A nanobody against the helical face and neighbouring strand of a YciI family protein

The site on this YciI family protein from Weeksellaceae posed a problem of mixed chemistry. Glutamates and an arginine lay among isoleucines on a helical surface, next to a strand offering backbone hydrogen bonds. A binder had to cover the greasy patches without leaving buried charges or polar groups unpartnered. All structures and binding outcomes described here came from a predictive model, not from experiment.

Target sequence: MKYFIVNYTHPDEEGWKKFLQPHIDFLVDCVSKGYIYSSGPIMDSNVRSAMIIFSVESKAEAERLISEDPYTIHGQVGSCTIFEWTPLFGIMSNGTNEIPQELIS

Starting nanobody sequence: QVQLVESGGGLVQAGGTLKLSCAASGSISSFLQMAWYRQAPGKQRELVASIYSGGTTKYADSVKGRFTISKDNAENTLYLRMNSLKPEDTAVYYCKAIVLLDNRVYQYWGQGTQVTVSS

Structure prediction before any mutation:
């Protein structure tokens, strides 16, 4: 299981609002299938933005989900970044709250 | 800027076979998704089949088992093999690509190729 942090921007406020409910339906479906570790709006940004952390087996699976998002389908994604991520510490972490030795060597 | 050019459409009898091609001006191995859409007269454009960067495919129920989407990364070409064609498959078929480049999402469409299935 791998994790991918995806950041979206939505520079068209009207388009963002129009497709919000289809996007929520997509997210709920992803949650039900175990594909989402966590998701939410990015507050205090200059442009309306969101973060989605996918929990999937590969980058290609994260890319598929991005391409199926109603916001993507309807041209409402301005900027999109994808980073593979490893949750080690925190309330949501599945880890040990330790740094694995292989990351220090 | 990606250009998509479809070819391989034409007139075919019901039960026949056609193979559509979509030549891309960029490297398709890095595209998030490529897809075939179709639009019959008086109807909305509808998804026919998708192929994703990892090779997974999806099909509309109306074409499943009859159509096959594939791609050739070396030739930067998307294909749609259409078997057991029906008059209901008559439409203009469009190639679509979804590309993530320089942290931006782009969608590109081809100009379309006509498929006509006679009864």
């Amino acid at each position: 299981m791998k994790y991918f942090i995806v950041n979206y921007t939505h520079p068209d406020e009207e388009g963002w609002k129009k497709f919000l409910q289809p996007h929520i339906d997509f997210l709920v479906d992803c949650v039900s299938k175990g594909y989402i570790y966590s998701s939410g709006p990015i507050m205090d940004s200059n442009v309306r933005s969101a973060m989605i952390i996918f929990s999937v087996e590969s980058k290609a699976e994260a890319e598929r989900l991005i391409s199926e998002d109603p916001y993507t389908i309807h041209g409402q994604v301005g900027s999109c970044t994808i980073f593979e991520w490893t949750p080690l510490f925190g309330i949501m972490s599945n880890g040990t709250n330790e740094i694995p030795q292989e990351l220090i060597s | 800027q990606v250009q998509l050019v479809e070819s391989g459409g034409g007139l075919v009898q019901a039960g026949g076979t056609l193979k559509l091609s979509c030549a891309a001006s960029g490297s398709i191995s890095s595209f998030l998704q490529m897809a075939w859409y179709r639009q019959a007269p008086g109807k909305q454009r509808e998804l026919v089949a998708s192929i994703y960067s990892g090779g997974t495919t999806k099909y509309a129920d109306s074409v499943k088992g009859r159509f096959t989407i594939s791609k050739d990364n070396a030739e930067n070409t998307l294909y749609l093999r259409m078997n057991s064609l029906k008059p209901e498959d008559t439409a203009v078929y469009y190639c679509k690509a979804i590309v993530l480049l320089d942290n931006r999402v782009y969608q590109y469409w081809g100009q379309g190729t006509q498929v006509t299935v006679s009864s």

Numbering runs sequentially along each chain and follows no antibody scheme. Every mutation was in the nanobody, and each mutant was compared with its parent, the best design up to that point.

The first mutant combined p.Thr56Asn in CDR2 with p.Ile98Leu in CDR3. Thr56 had grazed target Arg64, and Ile98 had rested on target Thr72. The pair was expected to reduce affinity sharply, and the model could not place the nanobody with confidence. Both mutations removed a β-branch, so altered shape may have mattered even with polarity much the same.

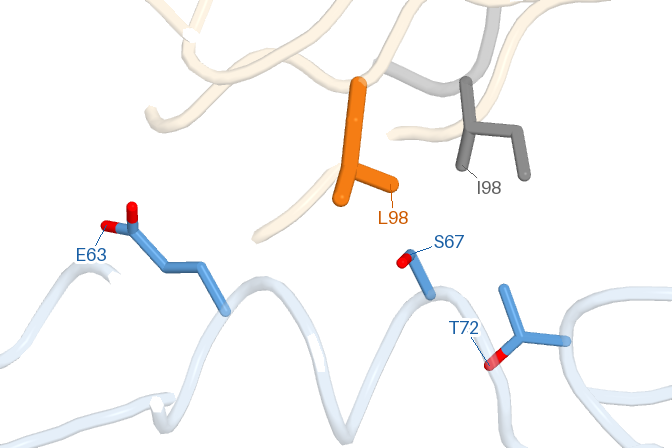
The p.Ile98Leu mutation near target Glu63, Ser67 and Thr72, with the old side chain gray, the new one orange and target residues blue. The close-ups each come from a single predicted structure, whose polar contacts are dashed; the discussion ignores those that don't recur across predictions.

Next came p.Tyr52Gln and p.Gln107Tyr. Tyr52 in CDR2 had lain against target Arg64 and Glu68, hydrogen bonding to the latter, while Gln107 in CDR3 had bonded to the backbone of target Thr72 and Ile73. A large reduction in affinity was expected, and no reliable complex emerged. Glutamine probably could not replace the broad face of the ring, although the bulk added at 107 could also have been responsible.

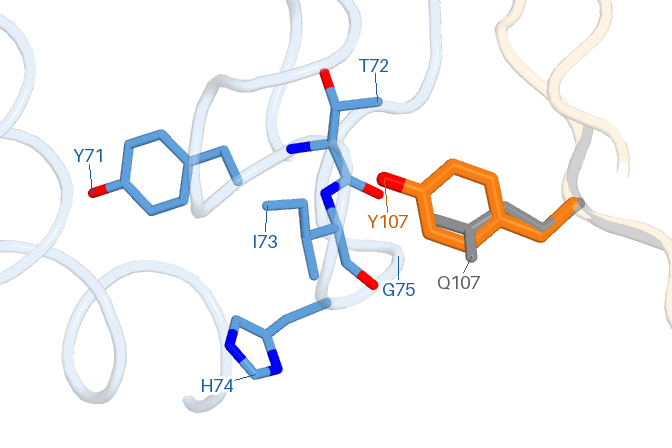
The p.Gln107Tyr mutation, laid onto the parent's pose, beside target Thr72, Ile73 and His74.

With p.Leu32Glu and p.Ser53Phe, both neighbours of target Glu63 changed: Leu32 in CDR1 had leaned on it, and Ser53 in CDR2 had hydrogen bonded to it. Expected affinity fell steeply, with the binding mode left uncertain. Placing a carboxylate beside that glutamate while withdrawing a hydroxyl partner was plausibly unfavourable.

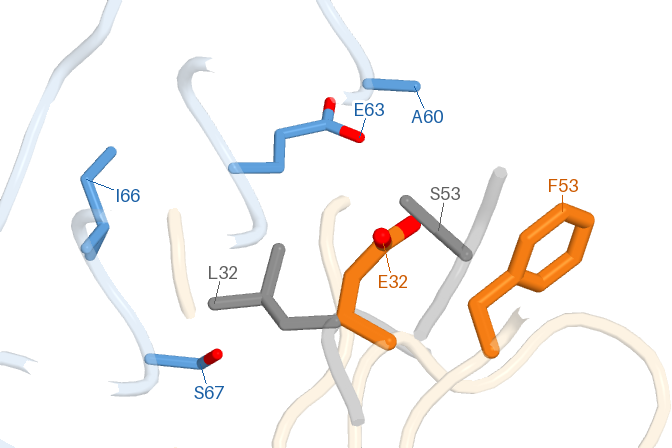
The p.Leu32Glu and p.Ser53Phe mutations near target Glu63, Ile66 and Ser67.

In CDR3, p.Leu100Phe and p.Val105Ile enlarged two hydrophobic residues. Leu100 had covered target Cys80 and Ile82, and Val105 had sat on target Val77. This mutant was expected to bind far more weakly and had no dependable pose. There may have been little spare room where the loop met the strand.

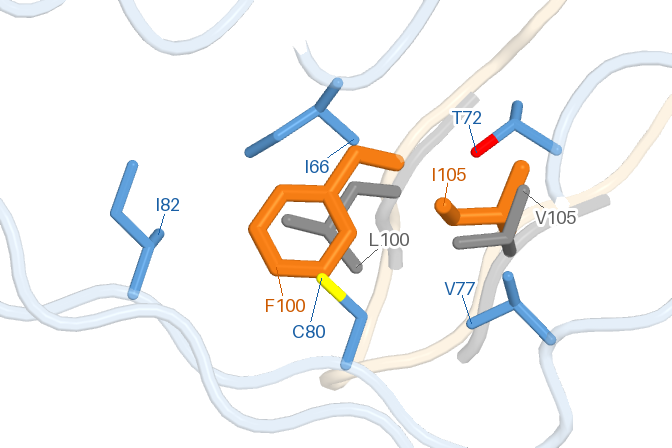
The p.Val105Ile and p.Leu100Phe mutations with target Val77, Cys80 and Ile82.

The mutations p.Tyr52Phe and p.Ser53Ala removed the hydroxyls that had bonded to target Glu68 and Glu63, respectively. Together they were expected to reduce affinity greatly, and the docking became uncertain. Since the ring remained, the result suggested that this pose relied on at least one of those polar contacts.

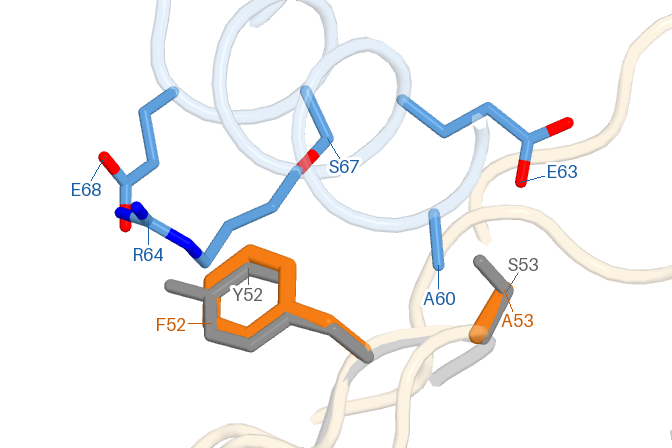
The p.Tyr52Phe and p.Ser53Ala mutations, laid onto the parent's pose, near target Glu63, Arg64 and Glu68.

Another mutant carried p.Leu32Pro, p.Lys58Leu and p.Leu100Ile. Leu32 had touched target Glu63, Lys58 in CDR2 had formed a salt bridge with target Glu68, and Leu100 had met target Cys80 and Ile82. The expected loss of affinity was large. Without a credible pose, the missing charge could not be separated from the backbone constraint of proline or the changed branching at 100.

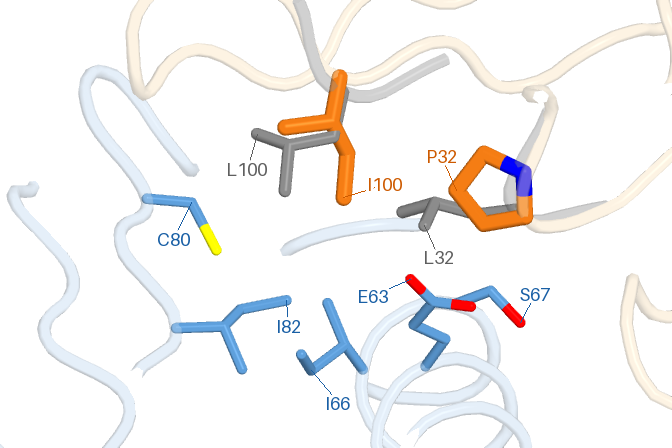
The p.Leu32Pro and p.Leu100Ile mutations, laid onto the parent's pose, near target Glu63, Cys80 and Ile82.

The combination of p.Gln33Val, p.Lys58Thr and p.Val99Arg touched all three loops. Gln33 had hydrogen bonded to target Ser67, Lys58 had paired with target Glu68, and Val99 had made no consistent contact. Affinity was expected to drop heavily, and the model settled on no clear arrangement. Lost polar contacts were one possible cause, and disturbance of CDR3 by arginine another.

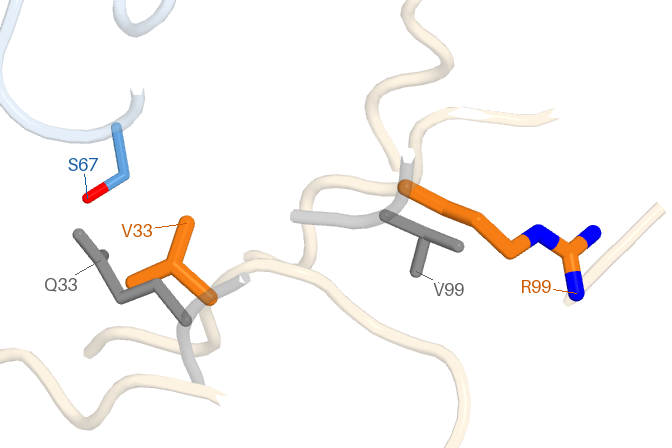
The p.Gln33Val and p.Val99Arg mutations with target Ser67.

Then p.Thr56Ala was paired with p.Asn103Asp. Thr56 had only brushed target Arg64, whereas Asn103 in CDR3 had lain along the strand, making backbone-mediated bonds with target Ser79 and Cys80 and resting on Thr81. The pair was expected to enhance affinity and became the parent. Ala56 still brushed Arg64, Asp103 kept the Cys80 and Thr81 contacts but lost Ser79, and nanobody Gln33 gained a bond to target Glu68. That bond may have helped, but the contacts did not show which mutation mattered.

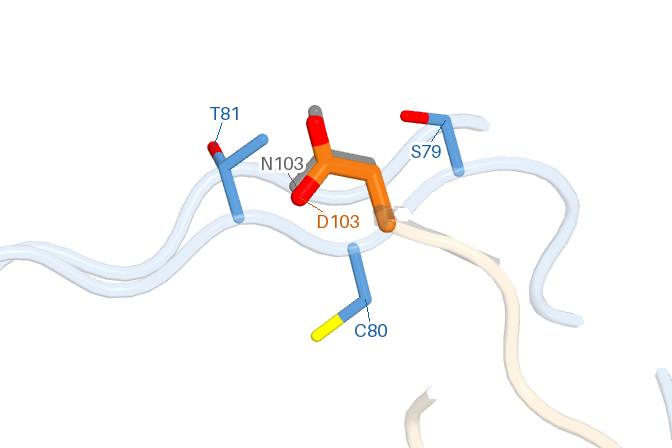
The p.Asn103Asp mutation beside target Ser79, Cys80 and Thr81.

On this parent, p.Leu32Tyr, p.Ile98Thr and p.Asp103Gly replaced residues that had touched target Glu63, Thr72, and Cys80 with Thr81, respectively. A severe reduction in affinity was expected, with no trustworthy pose. Threonine offered less hydrophobic surface and glycine may have loosened the strand pairing, though tyrosine could have contributed too.

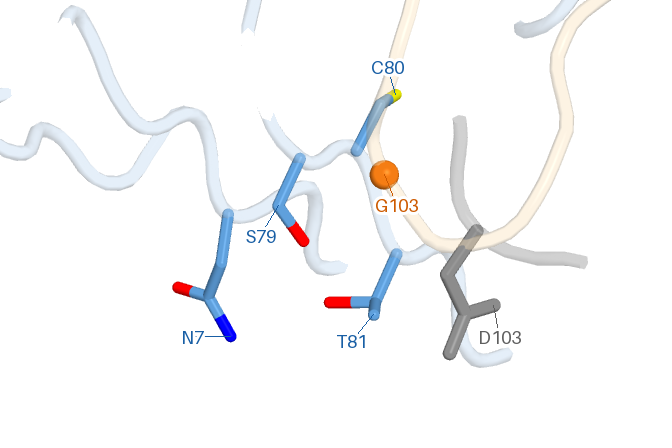
The p.Asp103Gly mutation, laid onto the parent's pose, near target Ser79, Cys80 and Thr81.

The next mutant joined p.Gln33Ala, the reversion p.Ala56Thr, and p.Gln107Asp. Gln33 had bonded to target Ser67 and Glu68, Ala56 had skimmed target Arg64, and Gln107 had bonded to the backbone of target Thr72 and Ile73. These changes were expected to enhance affinity and were carried forward.

The nanobody shifted. Ala33 and Asp107 made only glancing contact with target Ile73 and Gly75, respectively, while Thr56 now hydrogen bonded to target Glu68. Nanobody Tyr52 gave up its Glu68 bond and its Arg64 contact to lie on target Ser67 and Ile73, and Leu32 left target Glu63. Framework Tyr37 reached the backbone of target Ile73. Shortening the two glutamines may have let the nanobody settle around that isoleucine.

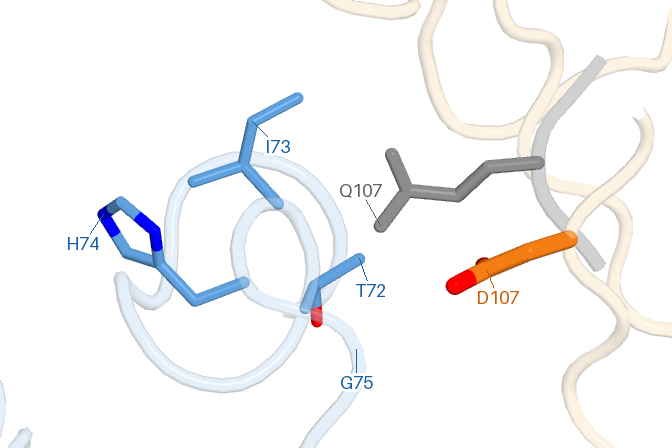
The p.Gln107Asp mutation near target Thr72, Ile73 and Gly75.

In the shifted pose, p.Ser53Tyr and p.Asp103Met replaced a serine bonded to target Ser67 and the aspartate lying along target Cys80 and Thr81. They were expected to reduce affinity. Yet Tyr53 spread over target Ala60, Glu63 and Arg64 with a backbone-mediated bond to Ser67, Met103 preserved the strand contacts, and nanobody Leu32 reached target Thr72. The contacts did not explain the decline.

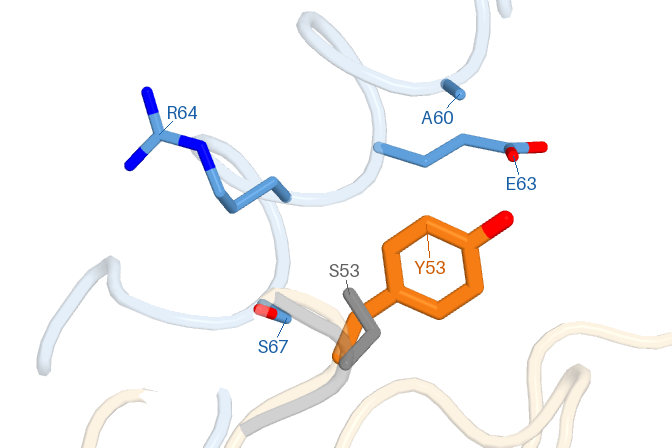
The p.Ser53Tyr mutation with target Ala60, Glu63, Arg64 and Ser67.

The mutations p.Tyr52His, p.Asp103Asn and p.Arg104Asn followed. Tyr52 had covered target Ser67, Glu68 and Ile73, Asp103 had paired with target Cys80, and Arg104 had skirted target Gly78 to Cys80. Expected affinity was lower than the parent's. His52 kept its neighbours and bonded to the Ser67 backbone, but Asn103 moved along the strand to target Ile82 and Phe83, with Asn104 grazing Cys80 and Thr81. Nanobody Leu100 traded target Cys80 for Glu63, and Ser53 lost its bond to target Ser67. The new register may have fitted less well.

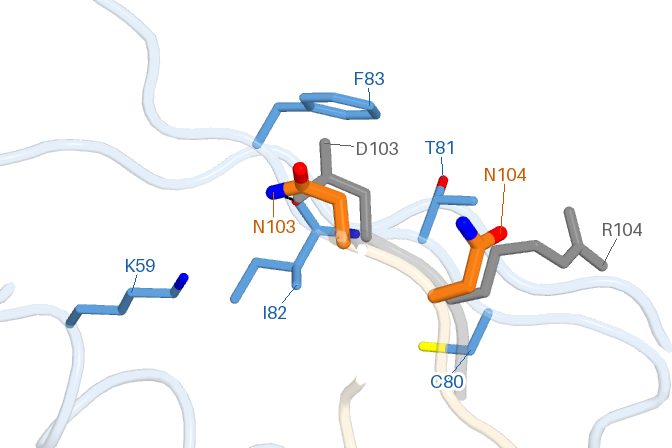
The p.Asp103Asn and p.Arg104Asn mutations, with the parent laid onto the new pose, near target Cys80, Thr81, Ile82 and Phe83.

A further mutant contained p.Ser50Ile, p.Leu100Phe and p.Arg104Leu. Ser50 in CDR2 had just reached target Ile73, Leu100 had rested on target Cys80, and Arg104 had lightly touched the strand. The set was expected to reduce affinity drastically and gave no convincing complex. Crowding was plausible, particularly as Phe100 had also appeared in an earlier poor mutant, though never alone.

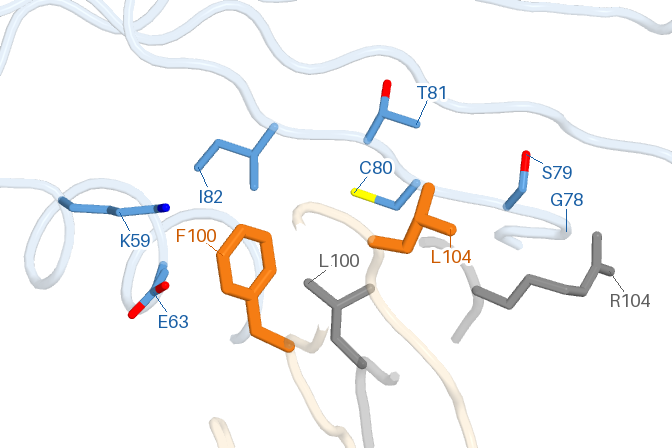
The p.Leu100Phe and p.Arg104Leu mutations near target Ser79, Cys80 and Ile82.

With p.Leu32Trp and p.Ser53Ile, both positions grew. Leu32 had lain against target Ser67, and Ser53 had hydrogen bonded to it. An enhancement of affinity was expected, and this mutant became the parent. Trp32 spanned target Ile66, Ser67 and Cys80, while nanobody Leu100 lost its Cys80 contact. Ile53 rested on target Arg64, and Thr56 added packing against target Glu68. The indole probably bridged helix and strand, and isoleucine may have suited the aliphatic stem of the arginine, but their contributions were not separated.

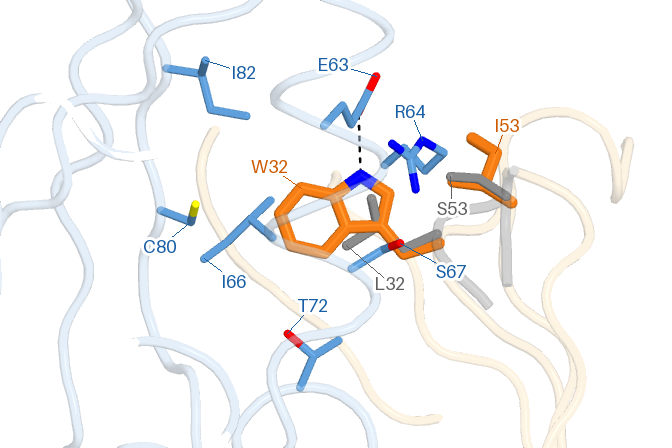
The p.Leu32Trp and p.Ser53Ile mutations with target Arg64, Ile66, Ser67 and Cys80.

Next, p.Trp32Phe, p.Lys58Arg and p.Val105Ile were combined. Trp32 had spanned helix and strand, Lys58 had by now only grazed target Glu68, and Val105 had sat on target Val77 while pairing with the Gly78 backbone. Though conservative, the changes were expected to reduce affinity greatly. Phe32 touched target Glu63, Ile66 and Ser67 but missed Cys80, Arg58 found no lasting partner, and Ile105 kept the valine's contacts and added target Cys80. Losing the indole bridge was a likely contributor, although Ile105 had also featured in an earlier large loss.

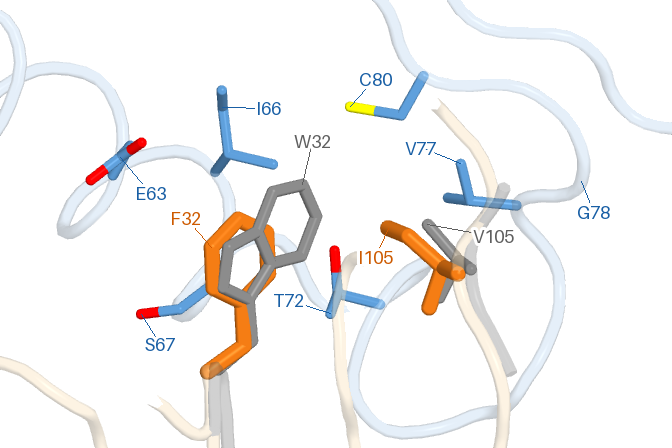
The p.Trp32Phe and p.Val105Ile mutations near target Ile66, Ser67, Val77 and Cys80.

The pair p.Ser50Gly and p.Asp103Ile replaced a serine now packed against target Ile73 and the aspartate on target Cys80 and Thr81. Far weaker binding was expected, and the pose was unresolved. Glycine may have left a gap, or isoleucine may have distorted the CDR3 loop.

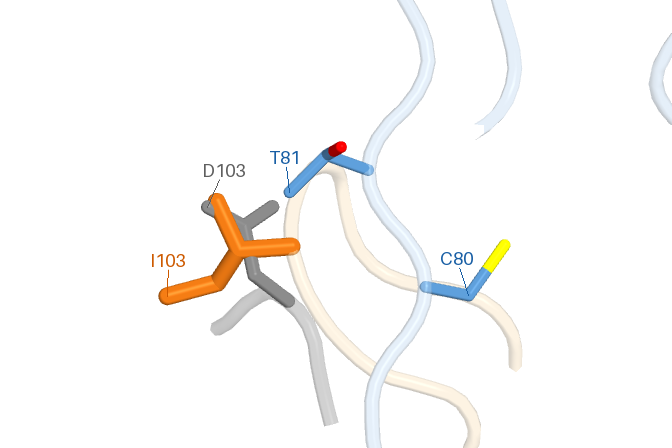
The p.Asp103Ile mutation beside target Cys80 and Thr81.

Both CDR3 aspartates changed in p.Asp103Leu with p.Asp107Ser. Asp103 had held the strand at target Cys80 and Thr81, while Asp107 had scarcely met target Gly75. Expected affinity declined steeply, and the nanobody could not be placed reliably. Because the hydrogen bond at 103 came from the main chain, aspartate may have served mainly to support the loop's shape.

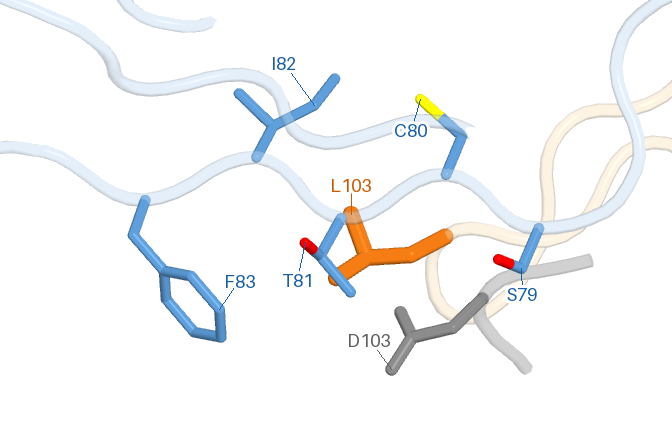
The p.Asp103Leu mutation, laid onto the parent's pose, near target Cys80, Thr81 and Ile82.

In CDR2, p.Tyr52Arg and p.Thr56Val replaced the ring lying on target Ser67 and Glu68 and the threonine bonded to Glu68. The mutant was expected to lose much affinity and had no well-defined pose. Valine matches threonine in shape but cannot hydrogen bond through its side chain, so the glutamate may have lost an important partner.

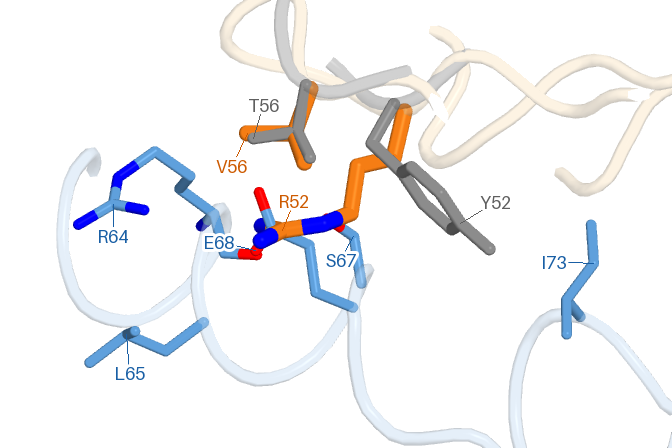
The p.Tyr52Arg and p.Thr56Val mutations, laid onto the parent's pose, near target Arg64, Ser67 and Glu68.

The p.Tyr52Arg mutation was also tried with p.Ile53Leu, replacing the same ring and the isoleucine on target Arg64. This pair was expected to reduce affinity. Arg52 lay on target Ser67, Glu68 and Ile73 and bonded to the Ser67 backbone, without forming a salt bridge. Leu53 touched target Glu63 and Arg64 and made a backbone-mediated bond to Ser67. However, nanobody Trp32 lost target Ser67 and framework Leu47 lost target Ile73, suggesting poorer seating. The milder decline with Thr56 intact was consistent with a role for its hydroxyl.

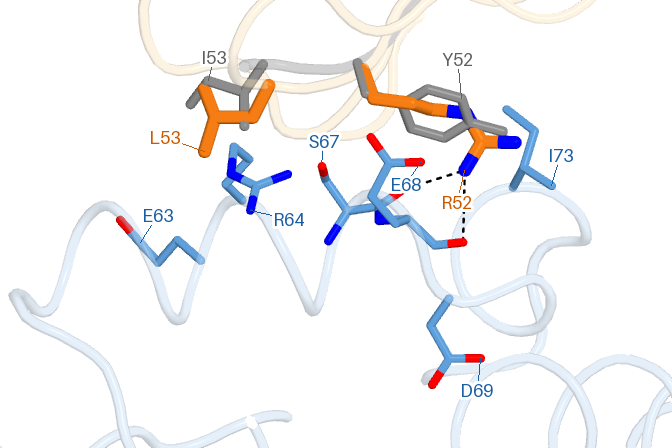
The p.Tyr52Arg and p.Ile53Leu mutations with target Glu63, Arg64, Ser67 and Glu68.

The best design overall carried p.Leu32Trp, p.Gln33Ala, p.Ser53Ile, p.Asn103Asp and p.Gln107Asp. Its interface was predicted with confidence, and it was expected to have far higher affinity than the starting nanobody.

Final nanobody sequence: QVQLVESGGGLVQAGGTLKLSCAASGSISSFWAMAWYRQAPGKQRELVASIYIGGTTKYADSVKGRFTISKDNAENTLYLRMNSLKPEDTAVYYCKAIVLLDDRVYDYWGQGTQVTVSS

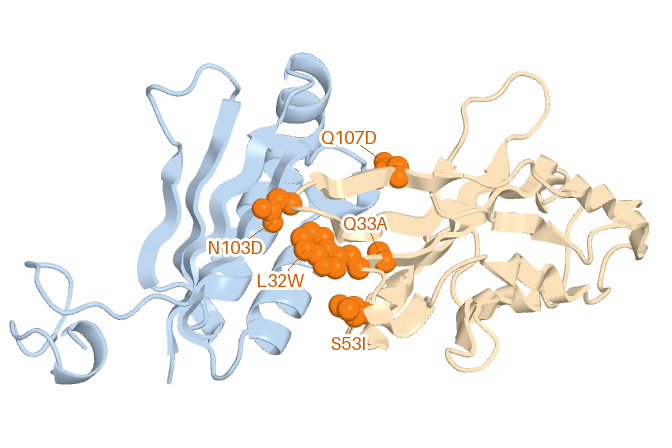
The final complex, with the target pale blue, the nanobody pale orange and side chains differing from the start as orange spheres.

No mutation was tested alone, so the lessons remained inferences. On the helical face, the predictions favoured a large aromatic, Trp32, reaching from target Ile66 and Ser67 to Cys80. They also favoured Tyr52 over target Ser67 and Glu68, a compact hydrophobe, Ile53, on target Arg64, and the Thr56 hydroxyl for target Glu68. Target Ile73 was a focal point, with nanobody Leu47, Ser50 and Ile98 packed around it and Tyr37 and Lys96 bonded to its backbone. Short side chains at nanobody positions 33 and 107 accompanied that pose.

Along the strand, the predictions favoured main-chain pairing of Asp103 with target Cys80 and of Val105 with target Gly78, with the valine resting on target Val77. They weighed against mutants that replaced Tyr52, Ile98 or Lys58, altered Leu100 or Val105, or put glycine or a hydrophobe at 103. Extra contacts alone did not ensure higher predicted affinity, and the favoured design combined helix packing with a preserved strand register.